Mutating an antibody Fv against a phosphotransferase system IIA component

The target is a phosphotransferase system IIA component from Vibrionales, possibly a single domain of it: MVIQFSGGKIIVTPHEVVVRLGHDNRVTLQAQAEAITLMGKGANVMIANGSESKWSVKLDDEEQLSAIAQTLGCDLL

The starting antibody Fv is: VH: QVQLVQSGAEVKKPGASVKVSCKASGYTFTEFMIHWVRQAPGQGLEWMGRIIVRNAVTKYAPRLQDRVTMTRDTSTSTVYMELSSLRSEDTAVYYCARGSDVRGTPFAVWGQGTTVTVSS VL: DVVMTQSPLSLPVTLGQPASISCKSSQSVLTEVFGNQLNWFQQRPGQSPRRLIYKGSNRSSGVPDRFSGSGSGTDFTLKISRVEAEDVGVYYCMQVLEWPDTFGQGTRLEIK

In silico complex, binder last:
Amino acid sequence: MVIQFSGGKIIVTPHEVVVRLGHDNRVTLQAQAEAITLMGKGANVMIANGSESKWSVKLDDEEQLSAIAQTLGCDLL
Amino acid sequence: QVQLVQSGAEVKKPGASVKVSCKASGYTFTEFMIHWVRQAPGQGLEWMGRIIVRNAVTKYAPRLQDRVTMTRDTSTSTVYMELSSLRSEDTAVYYCARGSDVRGTPFAVWGQGTTVTVSS
Amino acid sequence: DVVMTQSPLSLPVTLGQPASISCKSSQSVLTEVFGNQLNWFQQRPGQSPRRLIYKGSNRSSGVPDRFSGSGSGTDFTLKISRVEAEDVGVYYCMQVLEWPDTFGQGTRLEIK
Repeated sequence: MVIQFSGGKIIVTPHEVVVRLGHDNRVTLQAQAEAITLMGKGANVMIANGSESKWSVKLDDEEQLSAIAQTLGCDLL
Repeated sequence: QVQLVQSGAEVKKPGASVKVSCKASGYTFTEFMIHWVRQAPGQGLEWMGRIIVRNAVTKYAPRLQDRVTMTRDTSTSTVYMELSSLRSEDTAVYYCARGSDVRGTPFAVWGQGTTVTVSS
Repeated sequence: DVVMTQSPLSLPVTLGQPASISCKSSQSVLTEVFGNQLNWFQQRPGQSPRRLIYKGSNRSSGVPDRFSGSGSGTDFTLKISRVEAEDVGVYYCMQVLEWPDTFGQGTRLEIK
């Protein structure tokens, strides 16, 4: 699945997430699905807390988070 | 050195439940998901579901969703798969397998399998 | 669900000869960045599955170089350049693009 958002795009499989920031792809963030927490209810944040890296990305709306949650098979909090 | 060691063979009657264990060693247990895959005699492989060990969040195959439960115990590094309302077609070898490795790809490490026989 | 179709389902091969197994998916398993979400497995008689190939063409650690994966999108091939006696077993492709993960029906490789 590919999700376009105001900061760039997110590529999601059941097993991994990549965030490409900006339209020229100068920054790429990666995490395993196991490391992802999705925070809704106004926060609209995807948090990656992996062993090799930690990052967070704010998304535009809860629909984007819900689409990520469905693809990963995890909860939207 | 990464290992998944499963519990022993089980014989059950129709309508019963079975709970298979999968003990992990040689890696940080909470950093991976654990998948369950089964294989009926003479048949192919069927993905049953997986559990994210860190937070116990599960995803099940739609065909089994009403009957399968996956849990884990972080103190013993063990994942459990419970299948209820057993039928003869549930006779199979049940495997656990580890989720994504450092290359982001799952199923590199498998348990030895647990034979479950459902007969009257 | 993504349907995985293997052919042939039975593959008798003479020792030392090549073998080729096809796997086709009902939709493309190619992703931007992550590549092809396709694995190949070998299951020897009485054993657990062993991953041979990940992401369509990458050989797993400890897998002999006589095994190779090729293809992209919907069409994939597993090749064994020279079949050995220990290669007897069933070979499965598997997509990991979306839940539920799904396997092909399997290809039984036998020495004739």

Residues are numbered sequentially along each chain, not by an antibody convention. All structures and binding outcomes here come from a structure prediction model, and none is measured experimentally.

The site spans strands, helices and loops. The heavy chain meets helical target E34 and the stretch from target L72 to D75. Light-chain CDR-L1 lies across the target strands bearing K9, I11, T13, E16, V18 and R20, and both chains reach the target loop containing P14 and H15. Each step mutates the template, meaning the best design so far.

Step 1 makes heavy-chain R103P in CDR-H3, and computed binding goes up sharply. The arginine only grazes target E16. The proline lies lightly against target E16, Q30 and Q32, while light-chain W99 gains packing against target L72. These modest contacts hardly explain so large a gain, but proline restricts the backbone and may hold the loop in a shape that suits the site. The mutation enters the template.

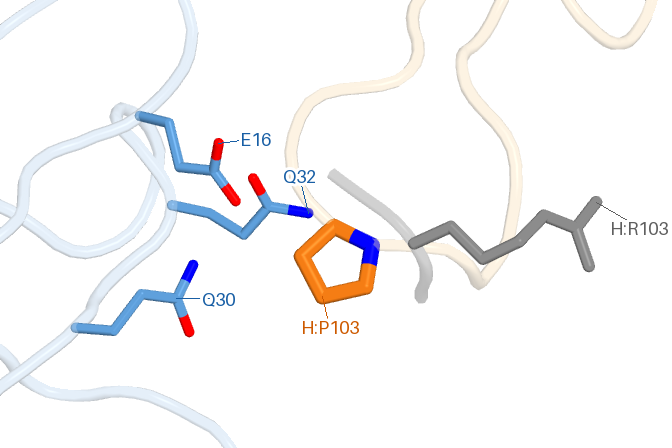
Heavy-chain R103P, with the old side chain in gray, the new one in orange, and target E16, Q30 and Q32 in blue. These views use one predicted model apiece and draw its polar contacts as dashes; the description keeps to bonds found in a majority of the models.

Step 2, light-chain S60D in CDR-L2, leaves computed binding about level. Neither serine nor aspartate keeps up a contact with the target, so the added charge appears to have no partner. The template keeps its serine.

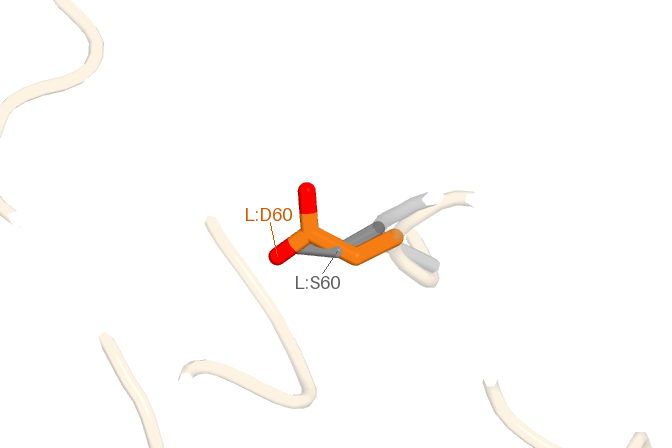
Light-chain S60D, with no target residue near enough to draw.

In step 3, heavy-chain K59T in CDR-H2 is predicted to weaken binding. The lysine just brushes target G73, whereas the threonine hydrogen-bonds to that residue's backbone. The contacts do not explain the decline, a reminder that a new hydrogen bond need not make a better design. Lysine stays.

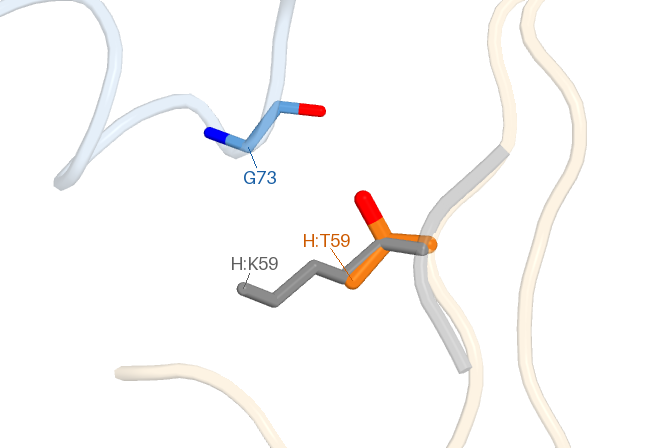
Heavy-chain K59T beside target G73.

Step 4 introduces heavy-chain I52R in CDR-H2, and computed binding goes down. Isoleucine rests against target E34, while arginine hydrogen-bonds to the backbone of target A33 and E34 and reaches target C74. The surroundings shift as well. Heavy-chain M33, K59 and S100 pick up contacts, but heavy-chain M33 loses its backbone hydrogen bond to target E34, and light-chain V33 and W99 lose their packing with target I11 and H15, respectively. The longer side chain may fit only by disturbing the rest of the interface, and it is not kept.

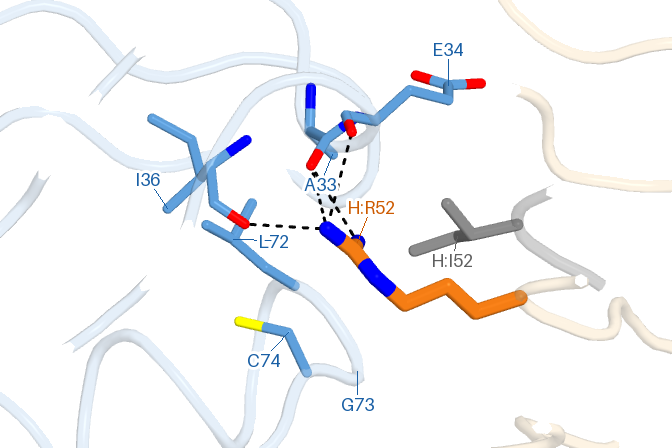
Heavy-chain I52R among target A33, E34, I36, L72, G73 and C74.

Step 5, heavy-chain P106Y in CDR-H3, is predicted to impair binding. Both residues sit against target H15. Tyrosine adds a hydrogen bond to target E16, but the salt bridge between light-chain K55 and that glutamate disappears. Trading a charge pair for a hydroxyl contact may be costly, as may losing proline's rigidity. The template is unchanged.

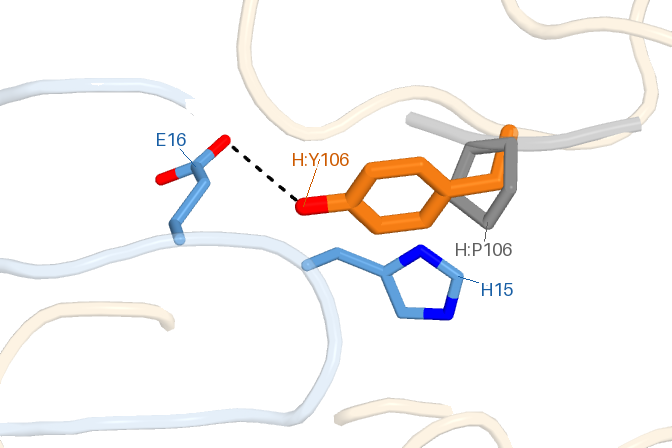
Heavy-chain P106Y with target H15 and E16.

With heavy-chain R54Y in CDR-H2, step 6 sends computed binding steeply down. Arginine hydrogen-bonds to the backbone of target E34 and I36, whereas tyrosine finds no lasting contact. A guanidinium group on a flexible chain can donate to several backbone carbonyls at once, which a stiff phenol ring cannot, and this probably accounts for the loss. Arginine is retained.

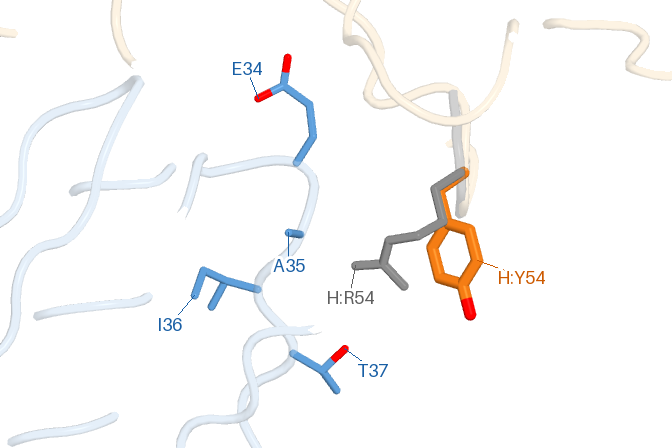
Heavy-chain R54Y near target E34, A35, I36 and T37.

Step 7 makes light-chain E98Q in CDR-L3, with little change in predicted binding. Glutamate and glutamine both merely skim target P14, suggesting that the negative charge contributes little here. The mutation is not carried forward.

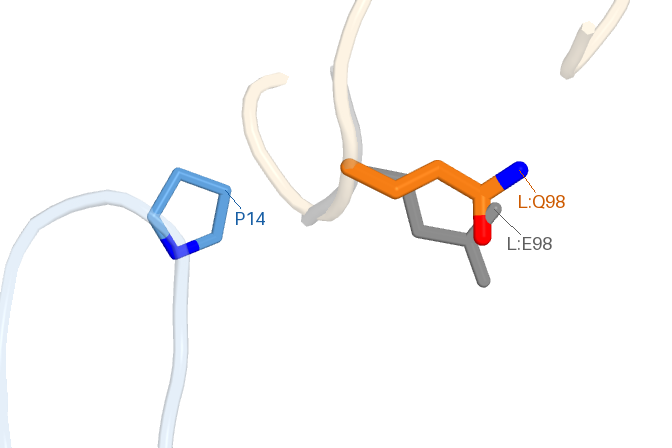
Light-chain E98Q next to target P14.

In step 8, heavy-chain I52Y is predicted to weaken binding. Tyrosine preserves the packing with target E34 and adds a hydrogen bond to the backbone of target L72, while heavy-chain P103 settles against target Q32. Those contacts alone give no reason for a loss. Since arginine also fares worse here, the position seems to prefer a compact aliphatic side chain to a larger one with a polar tip. Isoleucine remains.

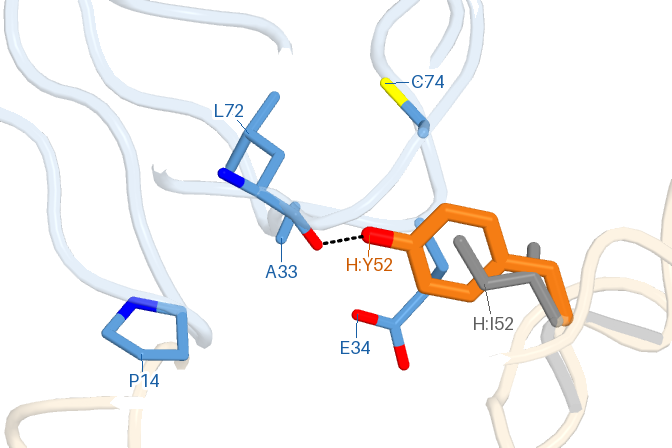
Heavy-chain I52Y among target P14, A33, E34, L72 and C74.

Step 9, light-chain F34R in CDR-L1, is predicted to strengthen binding. Phenylalanine spreads over target I11, T13, E16, V17 and V18. Arginine covers only target E16 and V18 but forms a salt bridge with the glutamate, and neighboring light-chain V33 gains packing against target R20. The likely advantage is that arginine suits a mixed surface, with an aliphatic stem for the valine and a positive tip for the acid. The template now carries heavy-chain R103P and light-chain F34R.

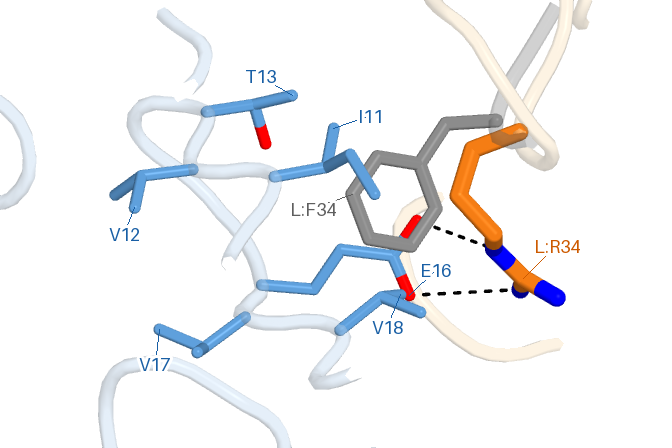
Light-chain F34R with target I11, V12, T13, E16, V17 and V18.

Step 10 places heavy-chain G104T in CDR-H3, and computed binding goes far down. In the template, the glycine backbone hydrogen-bonds to target Q32. The threonine variant cannot be placed reliably on the target, so its contacts are unknown. Glycine permits tight approaches and backbone angles that a branched residue resists, and the loop may depend on either. Glycine stays.

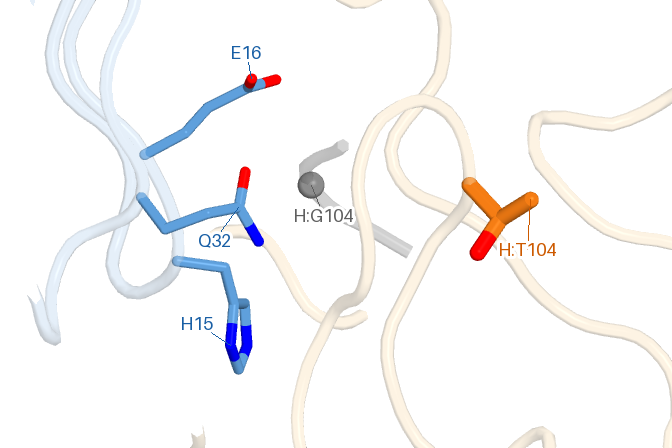
Heavy-chain G104T, overlaid on the template's pose, with target H15, E16 and Q32.

In step 11, heavy-chain M33Q in CDR-H1 is predicted to impair binding severely. Like methionine, glutamine packs against target E34 and hydrogen-bonds to it through its own backbone, and light-chain V33 even gains contact with target V18. The contacts leave the drop unexplained, although burying a polar amide in place of a nonpolar thioether could carry a penalty. The template keeps methionine.

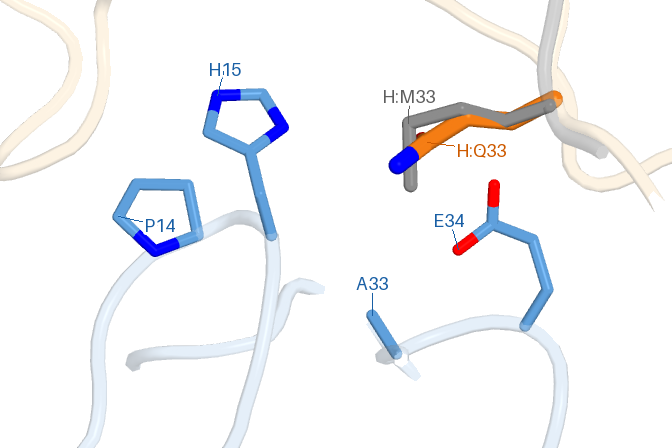
Heavy-chain M33Q near target P14, H15, A33 and E34.

Step 12, heavy-chain P103R, is predicted to weaken binding greatly. Proline rests against target Q30 in this template, whereas the restored arginine scarcely reaches target E16. Backbone hydrogen bonding to target Q32 moves from heavy-chain G104 to heavy-chain S100 and D101. Heavy-chain V102 gains contact with target E52, and heavy-chain V57 loses target C74. This rearrangement fits the idea from step 1 that proline organizes CDR-H3, and proline is retained.

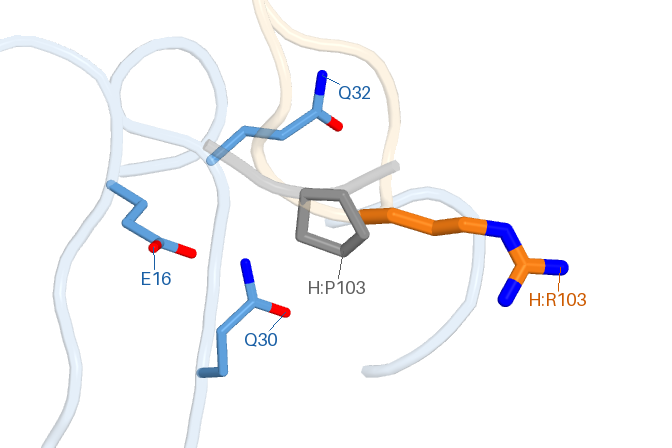
Heavy-chain P103R with target E16, Q30 and Q32.

Step 13 makes heavy-chain R50L in CDR-H2, and computed binding goes down sharply. Arginine hydrogen-bonds to the backbone of target L72 and G73, where a helix gives way to a loop. The modelled placement of the leucine variant is too uncertain to interpret, but a leucine side chain cannot donate those bonds, which is a plausible cause. The template is unchanged.

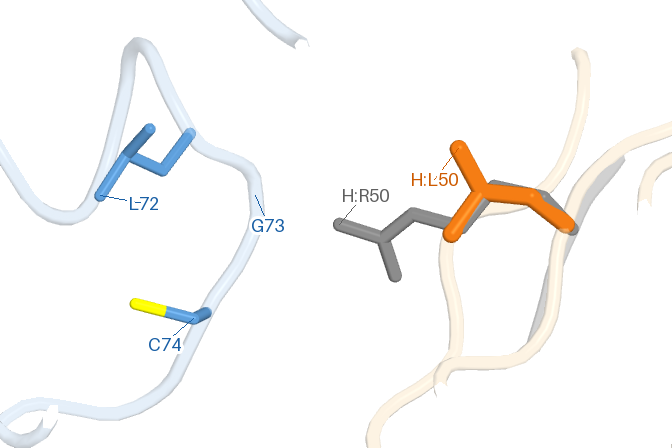
Heavy-chain R50L, overlaid on the template's pose, with target L72, G73 and C74.

After light-chain E98A in step 14, computed binding holds roughly steady. Alanine makes the same glancing contact with target P14 as glutamate. Together with step 7, this suggests that neither the charge nor the length of the glutamate matters much. The mutation is not kept.

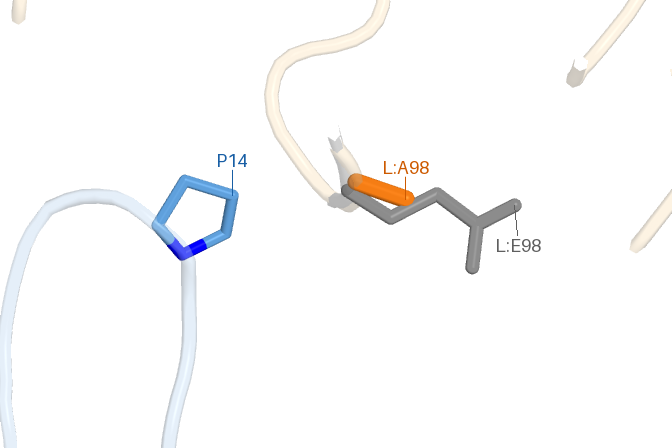
Light-chain E98A next to target P14.

Step 15, light-chain D101H in CDR-L3, is predicted to improve binding. Aspartate hydrogen-bonds to target H15. Histidine does so too and also packs against target P14 and H15, although light-chain W99 gives up its own contact with target H15. The imidazole probably helps by offering a flat surface and a hydrogen-bonding group in the same side chain. The mutation joins the template.

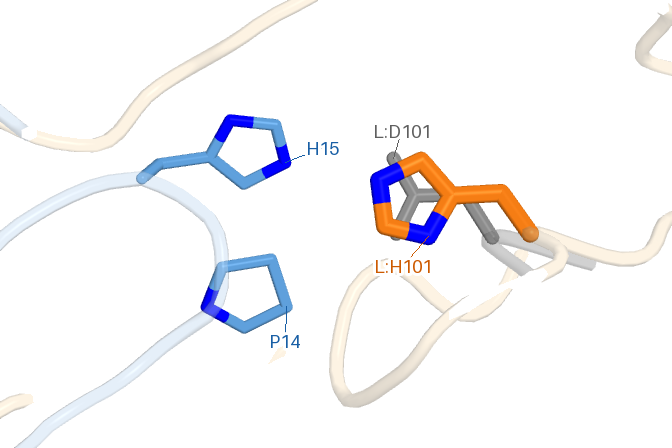
Light-chain D101H with target P14 and H15.

The best design overall combines heavy-chain R103P with light-chain F34R/D101H, and its predicted binding is far stronger than that of the starting Fv. Its sequence is: VH: QVQLVQSGAEVKKPGASVKVSCKASGYTFTEFMIHWVRQAPGQGLEWMGRIIVRNAVTKYAPRLQDRVTMTRDTSTSTVYMELSSLRSEDTAVYYCARGSDVPGTPFAVWGQGTTVTVSS VL: DVVMTQSPLSLPVTLGQPASISCKSSQSVLTEVRGNQLNWFQQRPGQSPRRLIYKGSNRSSGVPDRFSGSGSGTDFTLKISRVEAEDVGVYYCMQVLEWPHTFGQGTRLEIK

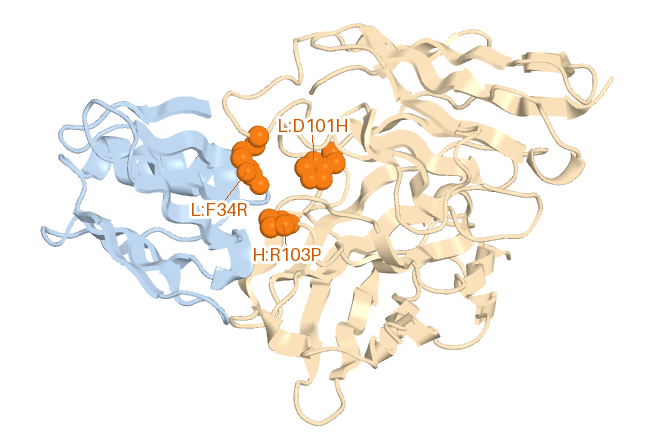
The final complex, with the target in pale blue, the antibody in pale orange, and the side chains that differ from the start as orange spheres.

The final interface is modelled with confidence. On the heavy chain, the predictions favor arginines at 50 and 54, which hydrogen-bond to the target backbone at L72 and G73 and at E34 and I36, respectively. They favor nonpolar heavy-chain M33 and I52 against target E34. In CDR-H3 they favor residues with distinctive backbone preferences: proline at 103, glycine at 104 beside target Q32, and proline at 106 against target H15.

On the light chain, the predictions favor positive charge near target E16, supplied by R34 alongside K55, and a histidine at 101 that both packs and hydrogen-bonds at the target P14 and H15 loop. Light-chain E32 pairs with target K9, and light-chain V33, Q37, V96 and W99 add packing, though no step tests these positions. Light-chain 60 and 98 appear indifferent to the mutations tried.

The predictions argue against removing the backbone-binding arginines, enlarging heavy-chain 52, 104 or 106, or placing glutamine at heavy-chain 33, threonine at heavy-chain 59 or arginine at heavy-chain 103. At this site, an extra hydrogen bond is not by itself a reason to expect stronger binding.